User: The target is a MarR family winged helix-turn-helix transcriptional regulator from Fusobacterium.

Target sequence: MKRNYILLESIIKSSKNLKDHLTTIFREFDLGMTEFGLLEAIHTLGPQPIQILAKRILITSGSMTYTVNQLINKGYIERKVFQLDNRVFFLHLTEKGKEHFEKILLKHDNFLNNFFSEFTEEEKVLISRLLRKLF

Starting binder: QDFFDENDDVGTPEEIKEQMLWNLRQFKRRAKKIKEKGIDFDEFGHSYDDYMDEAKALAELALELFKDEEDQKLILEVLNQ

Folding the sequences together gives this model.
Amino acid sequence: MKRNYILLESIIKSSKNLKDHLTTIFREFDLGMTEFGLLEAIHTLGPQPIQILAKRILITSGSMTYTVNQLINKGYIERKVFQLDNRVFFLHLTEKGKEHFEKILLKHDNFLNNFFSEFTEEEKVLISRLLRKLF
Amino acid sequence: QDFFDENDDVGTPEEIKEQMLWNLRQFKRRAKKIKEKGIDFDEFGHSYDDYMDEAKALAELALELFKDEEDQKLILEVLNQ
């Protein structure tokens, strides 16, 4: 019983601390957390239907629509609409979006290296495996 | 063809089908690599099950869009490889 409460507190506090730092980094590049997640998904997977990208980043359809519109307005992504059904479209990174994402990724990766620097590689593997059991 | 917003590109049926099949094969290849290496996660932090879930979702969408019997068979063949 008491160990479960310690685990609960540890997960919540560490997640909040990590998210707060990442939010600060992304804000320097005019991005929200979900916007970065969407850019990363498109960069990793290439052009995909919006339904596949939404599944990867685990957000609601309403939040996804807002995020897509924000990134289109910023010029970082564009749509490619299916000729036979206008409700179906793929999201693509623009050249501006790719360049912007790659700048952020360098700072993001450097931050993560420092943030987790007190863990050995073996500890990172173990923690990742244990936490994966929860989702 | 309907007139679209000038900011939107248009994908033909063949272009969209080809992209979806390529994506489906990509998900399958990444899942297979994870299984062959005996690891839990690849370099992008995704598991075998994550890629298989993405592959199934993409195949379901493709089956909805491309109703021809030949397309249906090809999509299912790639998914089940």
């Amino acid at each position: 019983m008491k160990r479960n409460y310690i685990l609960l507190e540890s997960i919540i506090k560490s997640s909040k601390n990590l998210k707060d730092h990442l939010t600060t980094i992304f804000r320097e590049f005019d991005l929200g957390m979900t916007e970065f997640g969407l850019l990363e998904a498109i960069h990793t997977l290439g052009p995909q239907p919006i339904q596949i990208l939404a599944k990867r980043i685990l957000i609601t359809s309403g939040s996804m629509t807002y995020t897509v519109n924000q990134l289109i307005n910023k010029g970082y992504i564009e749509r490619k609409v299916f000729q036979l059904d206008n409700r179906v479209f793929f999201l693509h990174l623009t050249e501006k979006g790719k360049e912007h994402f790659e700048k952020i990724l360098l700072k993001h990766d450097n931050f993560l290296n420092n943030f987790f620097s007190e863990f050995t590689e073996e500890e990172k593997v173990l923690i990742s495996r244990l936490l994966r059991k929860l989702f | 063809q309907d007139f679209f917003d000038e900011n939107d590109d248009v994908g033909t049926p063949e272009e969209i089908k080809e992209q979806m099949l390529w994506n489906l094969r990509q998900f399958k290849r990444r899942a297979k690599k994870i299984k062959e290496k005996g690891i839990d996660f690849d370099e992008f932090g995704h598991s075998y099950d994550d890629y298989m879930d993405e592959a199934k979702a993409l195949a379901e969408l493709a089956l909805e869009l491309f109703k021809d019997e030949e397309d249906q068979k090809l999509i299912l063949e790639v998914l089940n490889q």

Reply: All structures and binding outcomes here are computed, not measured.

User: The binder's loop residue His46 hydrogen-bonds to and rests against target Arg56. Is H46L predicted to weaken or strengthen the association?

Reply: It is predicted to weaken it. Leu46 still touches Arg56 but cannot hydrogen-bond through its side chain, and binder Ala57 leaves target Lys55. Nothing appears to offset these losses, so the starting design remains the current lead.

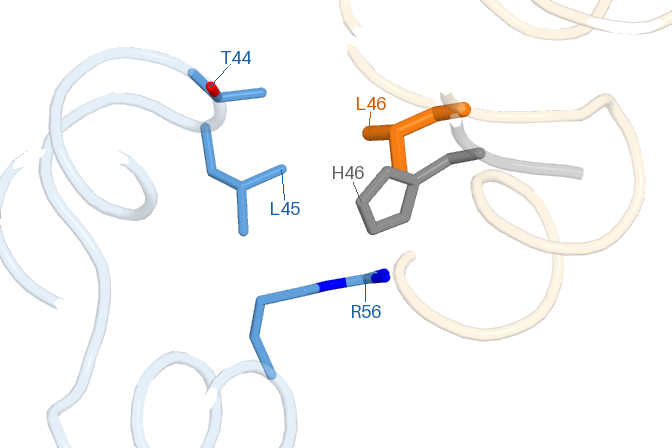
H46L near target Thr44, Leu45 and Arg56, with the old side chain gray, the new one orange and target residues blue. Each close-up shows one of several predicted models, with close polar atoms joined by dashes; a bond that most other predictions lack is treated as absent in the text.

User: Binder Val10, in the strand, touches target Gln83, and loop residue Phe41 lies against target Ser128 and Arg132. Is binding predicted to be better with V10W/F41E?

Reply: No, far worse, with no reliable bound arrangement emerging. Tryptophan may crowd the strand, or glutamate may be a poor substitute for a nonpolar ring; this mutant cannot separate the two.

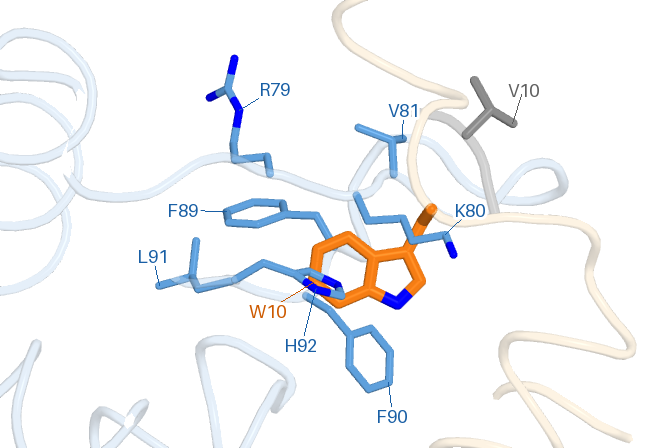
V10W overlaid on the earlier pose, near target Arg79, Lys80, Val81 and Phe90.

User: Leu58, in the binder's second helix, sits against target Pro49 and Ile52. Would L58E likely compromise the modelled hold?

Reply: Yes, severely: the binder can no longer be placed with confidence. Burying a carboxylate against this hydrophobic patch probably costs hydration without supplying a charged partner.

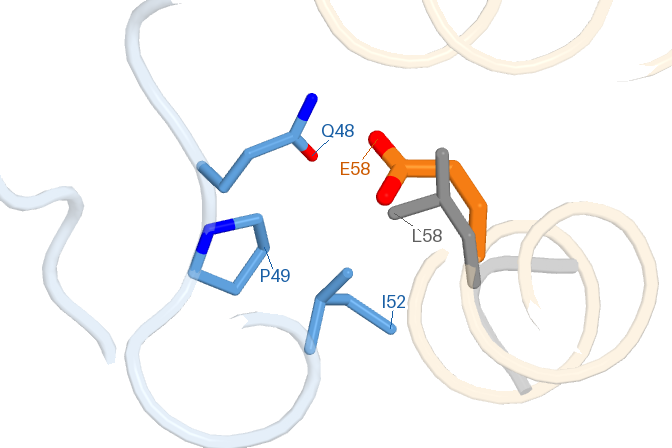
L58E overlaid on the earlier pose, beside target Gln48, Pro49 and Ile52.

User: The binder's strand residue Gly11 makes backbone hydrogen bonds with target Val81 and Gln83, while loop residue Phe44 contacts target Thr44. True or false: G11P/F44N weakens predicted binding.

Reply: True, by a wide margin, and no dependable complex results. Proline lacks the amide hydrogen used in strand pairing, and asparagine gives up a broad nonpolar surface. Either could be responsible.

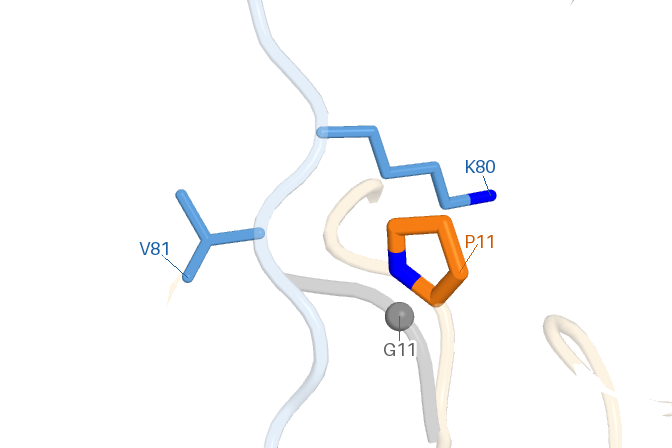
G11P overlaid on the earlier pose, next to target Lys80 and Val81.

User: Binder Glu54, in the second helix, forms a salt bridge with target Arg56; loop residue Asp68 has no lasting target contact. How does E54F/D68E fare against the current lead?

Reply: It fares better in the predictions and becomes the current lead. Phe54 settles against target Leu45, Lys55 and Arg56, while binder Phe4 gains target Val81 and binder Phe27 gains target Gln48. Covering leucine and the hydrocarbon stems of the basic residues plausibly outweighs the salt bridge. Glu68 makes no steady contact, though its contribution is not isolated.

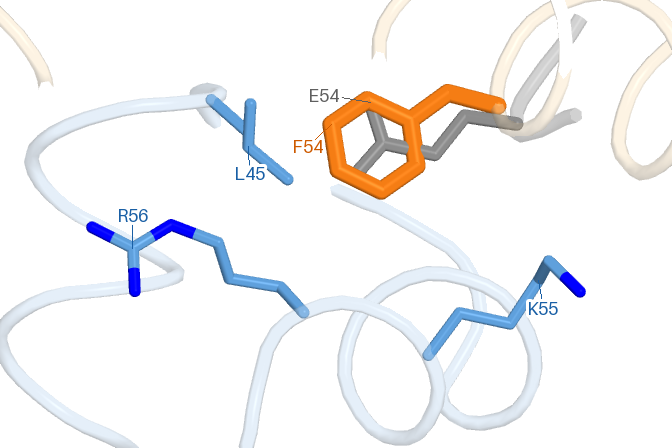
E54F among target Leu45, Lys55 and Arg56.

User: Back to binder Phe41, against target Ser128 and Arg132. Is F41L expected to weaken or strengthen the association?

Reply: Neither, by prediction, so the current lead stands. Leu41 keeps Arg132 but not Ser128, and binder Ser47 loses its hydrogen bond to Arg132. A smaller hydrophobic side chain seems sufficient here.

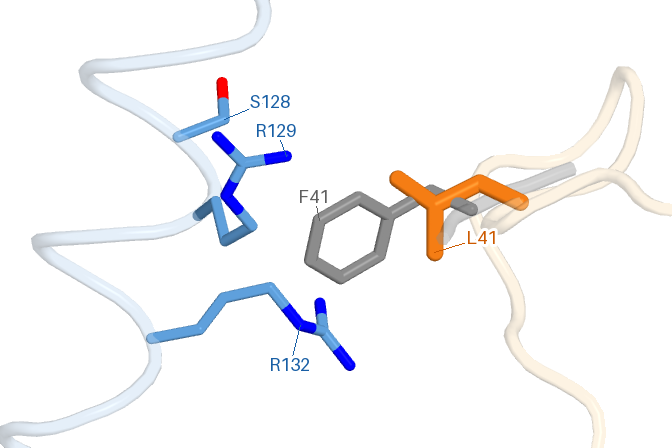
F41L beside target Ser128, Arg129 and Arg132.

User: Binder loop residue Asp5 grazes target Arg79, and Phe27, in the first helix, lies across target Leu45, Gln48 and Ile52. Does D5G/F27N bind better in the model?

Reply: No, predicted binding is much worse. Gly5 has no steady contact and Asn27 only brushes Leu45. Binder Gln19 gains target Pro47, but binder Phe4, Glu15 and Phe54 lose target Val81, Lys80 and Leu45, respectively. Uncovering the hydrophobic patch is the likelier cause, though D5G may contribute.

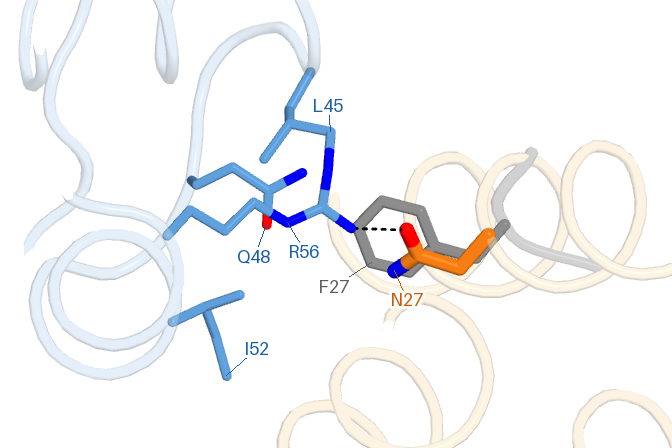
F27N near target Leu45, Gln48, Ile52 and Arg56.

User: Binder Gly11 pairs with the backbone of target Val81 and Gln83, and Ala57, in the second helix, touches target Lys55. Would G11K/A57G likely compromise the hold?

Reply: Yes, the predicted hold loosens. Lys11 preserves the pairing but presses a positive charge against target Lys80, and Gly57 hardly reaches target Ile52 and Lys55. Binder Asp53 gains a salt bridge to Lys55, while Asp8 loses target Arg79 and Phe4 loses Val81. Charge repulsion and a less stable helix are both plausible causes.

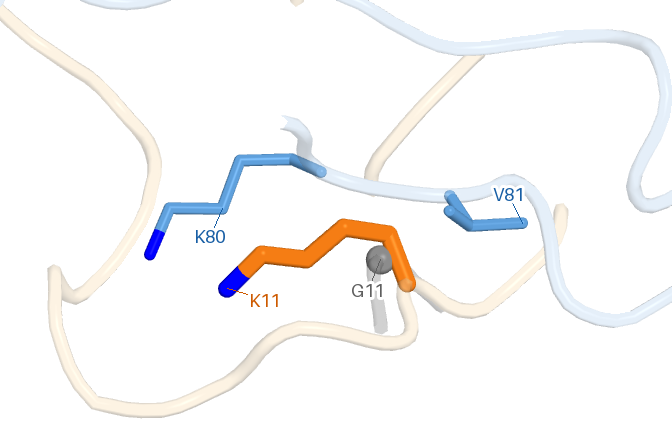
G11K beside target Lys80 and Val81.

User: In the current lead, which carries E54F/D68E, binder His46 still touches and hydrogen-bonds to target Arg56. True or false: H46L weakens predicted binding here.

Reply: False, predicted binding strengthens, and this mutant becomes the current lead. Leu46 rests on Arg56, which now hydrogen-bonds to the backbone of binder Phe44. With Phe54 in place of glutamate, the arginine may be freer to find that partner, which could explain why the same replacement fared differently before.

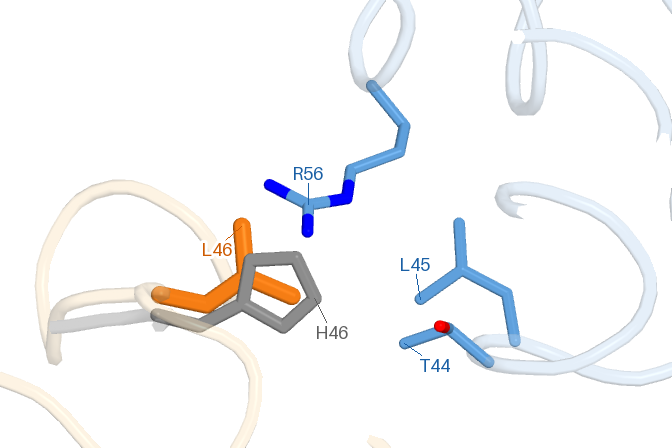
H46L with target Thr44, Leu45 and Arg56.

User: Glu15, in the binder's first helix, forms a salt bridge with target Lys80. How does E15Q compare with the current lead?

Reply: Predicted binding is about equal, so it is not kept. Gln15 has no stable contact, binder Asp8 slips off target Val81, and Asp9 loses target Lys80 and its backbone bond to Arg79. Binder Phe4 picks up target Lys80 and His92, perhaps compensating.

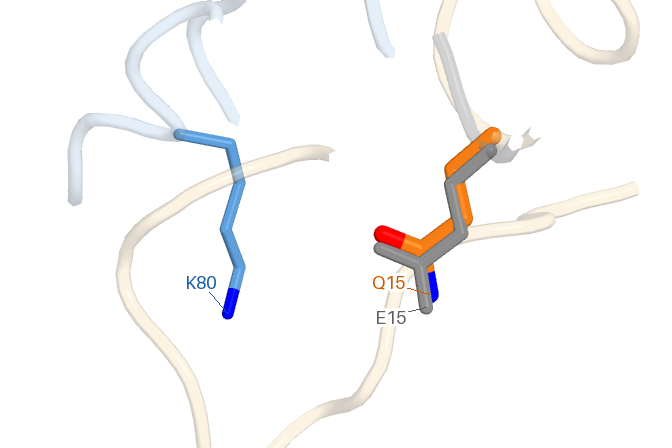
E15Q near target Lys80.

User: The binder's loop residue Glu6 makes no persistent target contact. Is E6K predicted to weaken or strengthen the association?

Reply: It does neither in the model, and the current lead stays. Lys6 also has no steady partner, so charge probably matters little here.

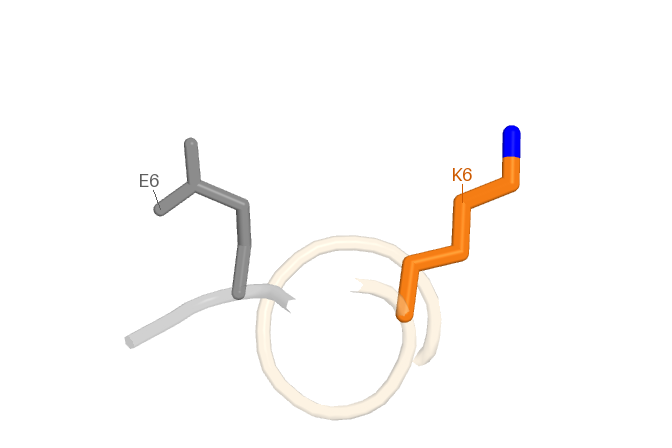
E6K, with the old binder overlaid on the new pose and no target residue close enough to draw.

User: Binder Glu6 has no steady partner, whereas Asp8, in the same loop, touches target Val81 and forms a salt bridge with Arg79. Is predicted binding better with E6K/D8S?

Reply: No, about the same, and the current lead is unchanged. Neither Lys6 nor Ser8 engages the target consistently. The salt bridge seems dispensable in this setting, perhaps because water competes for it.

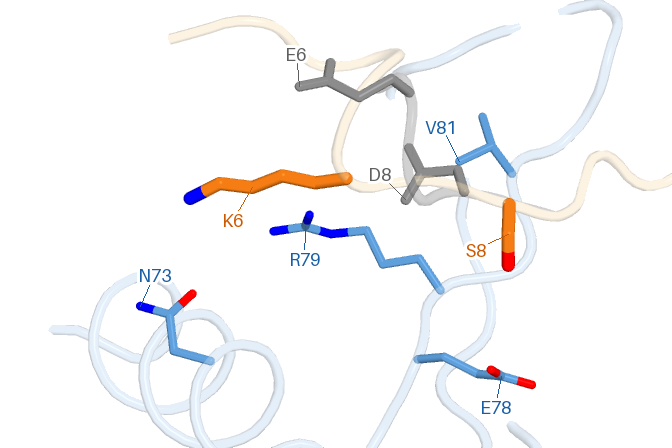
E6K/D8S, with target Asn73, Glu78, Arg79 and Val81.

User: Binder Asp8 contacts target Arg79 and Val81, and binder Met52, in the second helix, has no regular target contact. Would D8S/M52E likely compromise the hold?

Reply: Yes, the computed hold weakens. Ser8 just skims Arg79 and Val81, and Glu52 finds no partner. Since D8S was tolerated alongside E6K, the contacts do not explain this drop.

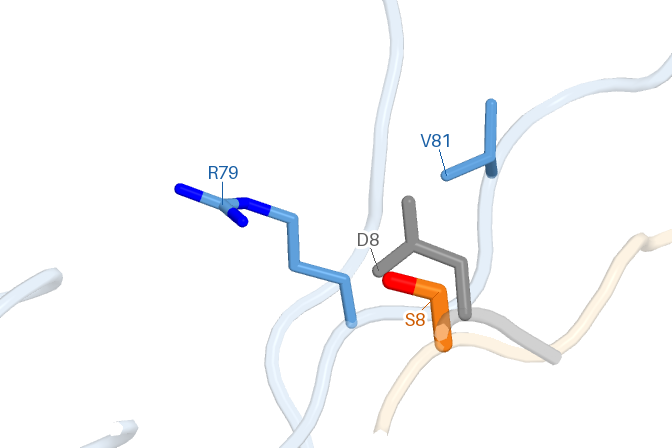
D8S beside target Arg79 and Val81.

User: Binder Phe27 covers target Leu45, Gln48 and Ile52. True or false: F27W makes it a weaker binder in the predictions.

Reply: True, it is predicted to be weaker. Trp27 keeps Leu45 and Gln48 and hydrogen-bonds to the Leu45 backbone, but misses Ile52. Binder Gln19 gains target Pro47, while Asn23 loses Gln48 and Phe41 loses target Ser128. With asparagine also faring poorly, the site seems to suit phenylalanine's size and shape.

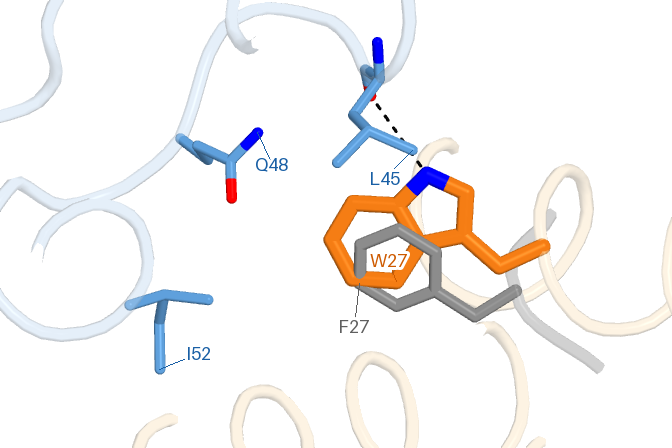
F27W against target Leu45, Gln48 and Ile52.

User: Neither Glu6 nor Met52 of the binder has a steady target contact. How does E6K/M52E fare against the current lead?

Reply: About equally by prediction, so it is not adopted. Neither new residue engages the target steadily. M52E, like D8S, is thus tolerated alongside E6K, so neither alone clearly accounts for their poorer showing together.

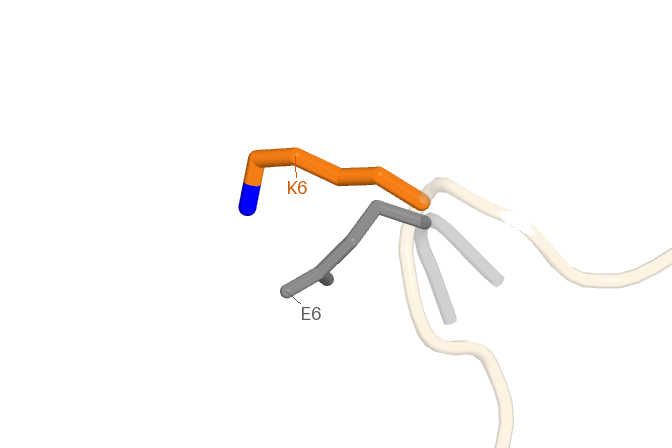
E6K, with no target residue near enough to show.

User: Binder Asp8 touches target Val81 and pairs with Arg79, and Asp50, in the second helix, forms a salt bridge with target Arg132. Is D8E/D50Y expected to weaken or strengthen the association?

Reply: It is expected to weaken it. Glu8 keeps the Arg79 salt bridge but loses Val81, while Tyr50 scarcely meets Arg132. Losing the charge pair at position 50 is the likelier cause, though neither replacement is tested alone.

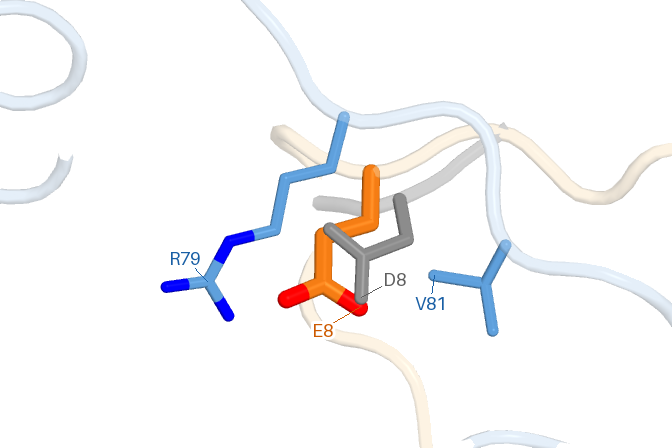
D8E next to target Arg79 and Val81.

User: Which design comes out best, and what does this target want from a binder?

Reply: The best is H46L/E54F/D68E, with a confidently modelled interface and better predicted binding than the start.

Final binder: QDFFDENDDVGTPEEIKEQMLWNLRQFKRRAKKIKEKGIDFDEFGLSYDDYMDFAKALAELALELFKEEEDQKLILEVLNQ

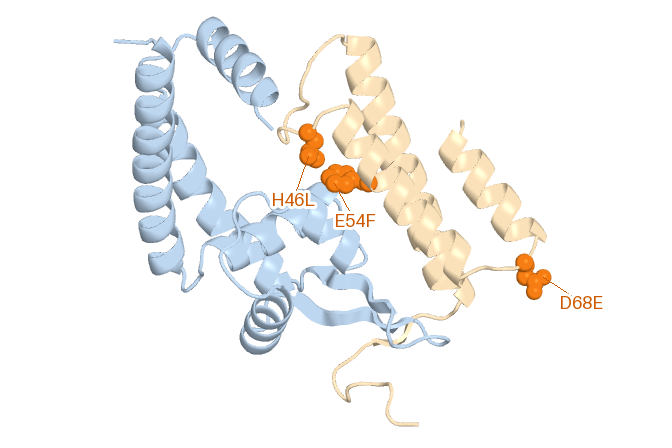
The whole final complex, with the target pale blue, the binder pale orange and side chains that differ from the start as orange spheres.

The predictions favor hydrophobic coverage of target Leu45, Pro49 and Ile52 by binder Phe27, Phe54 and Leu58. Leucine at binder position 46 helps against target Arg56, but only with E54F/D68E present. They also favor keeping binder residues 9 to 11 paired with the target's strand, and meeting target Arg132 with a hydrophobic residue at 41 and probably aspartate at 50. Binder Ile16, Met20, Leu65 and Phe66 cover target Phe82 and Phe90, though no mutant tests them.

Binder position 6 tolerates charge reversal, and the salt bridges at 8 and 15 can each be spared in some settings. The predictions argue against glutamate at 58 and tryptophan at 27. On the less certain evidence of paired replacements, they also disfavor asparagine at 27 or 44, proline or lysine at 11, glycine at 57, and V10W with F41E.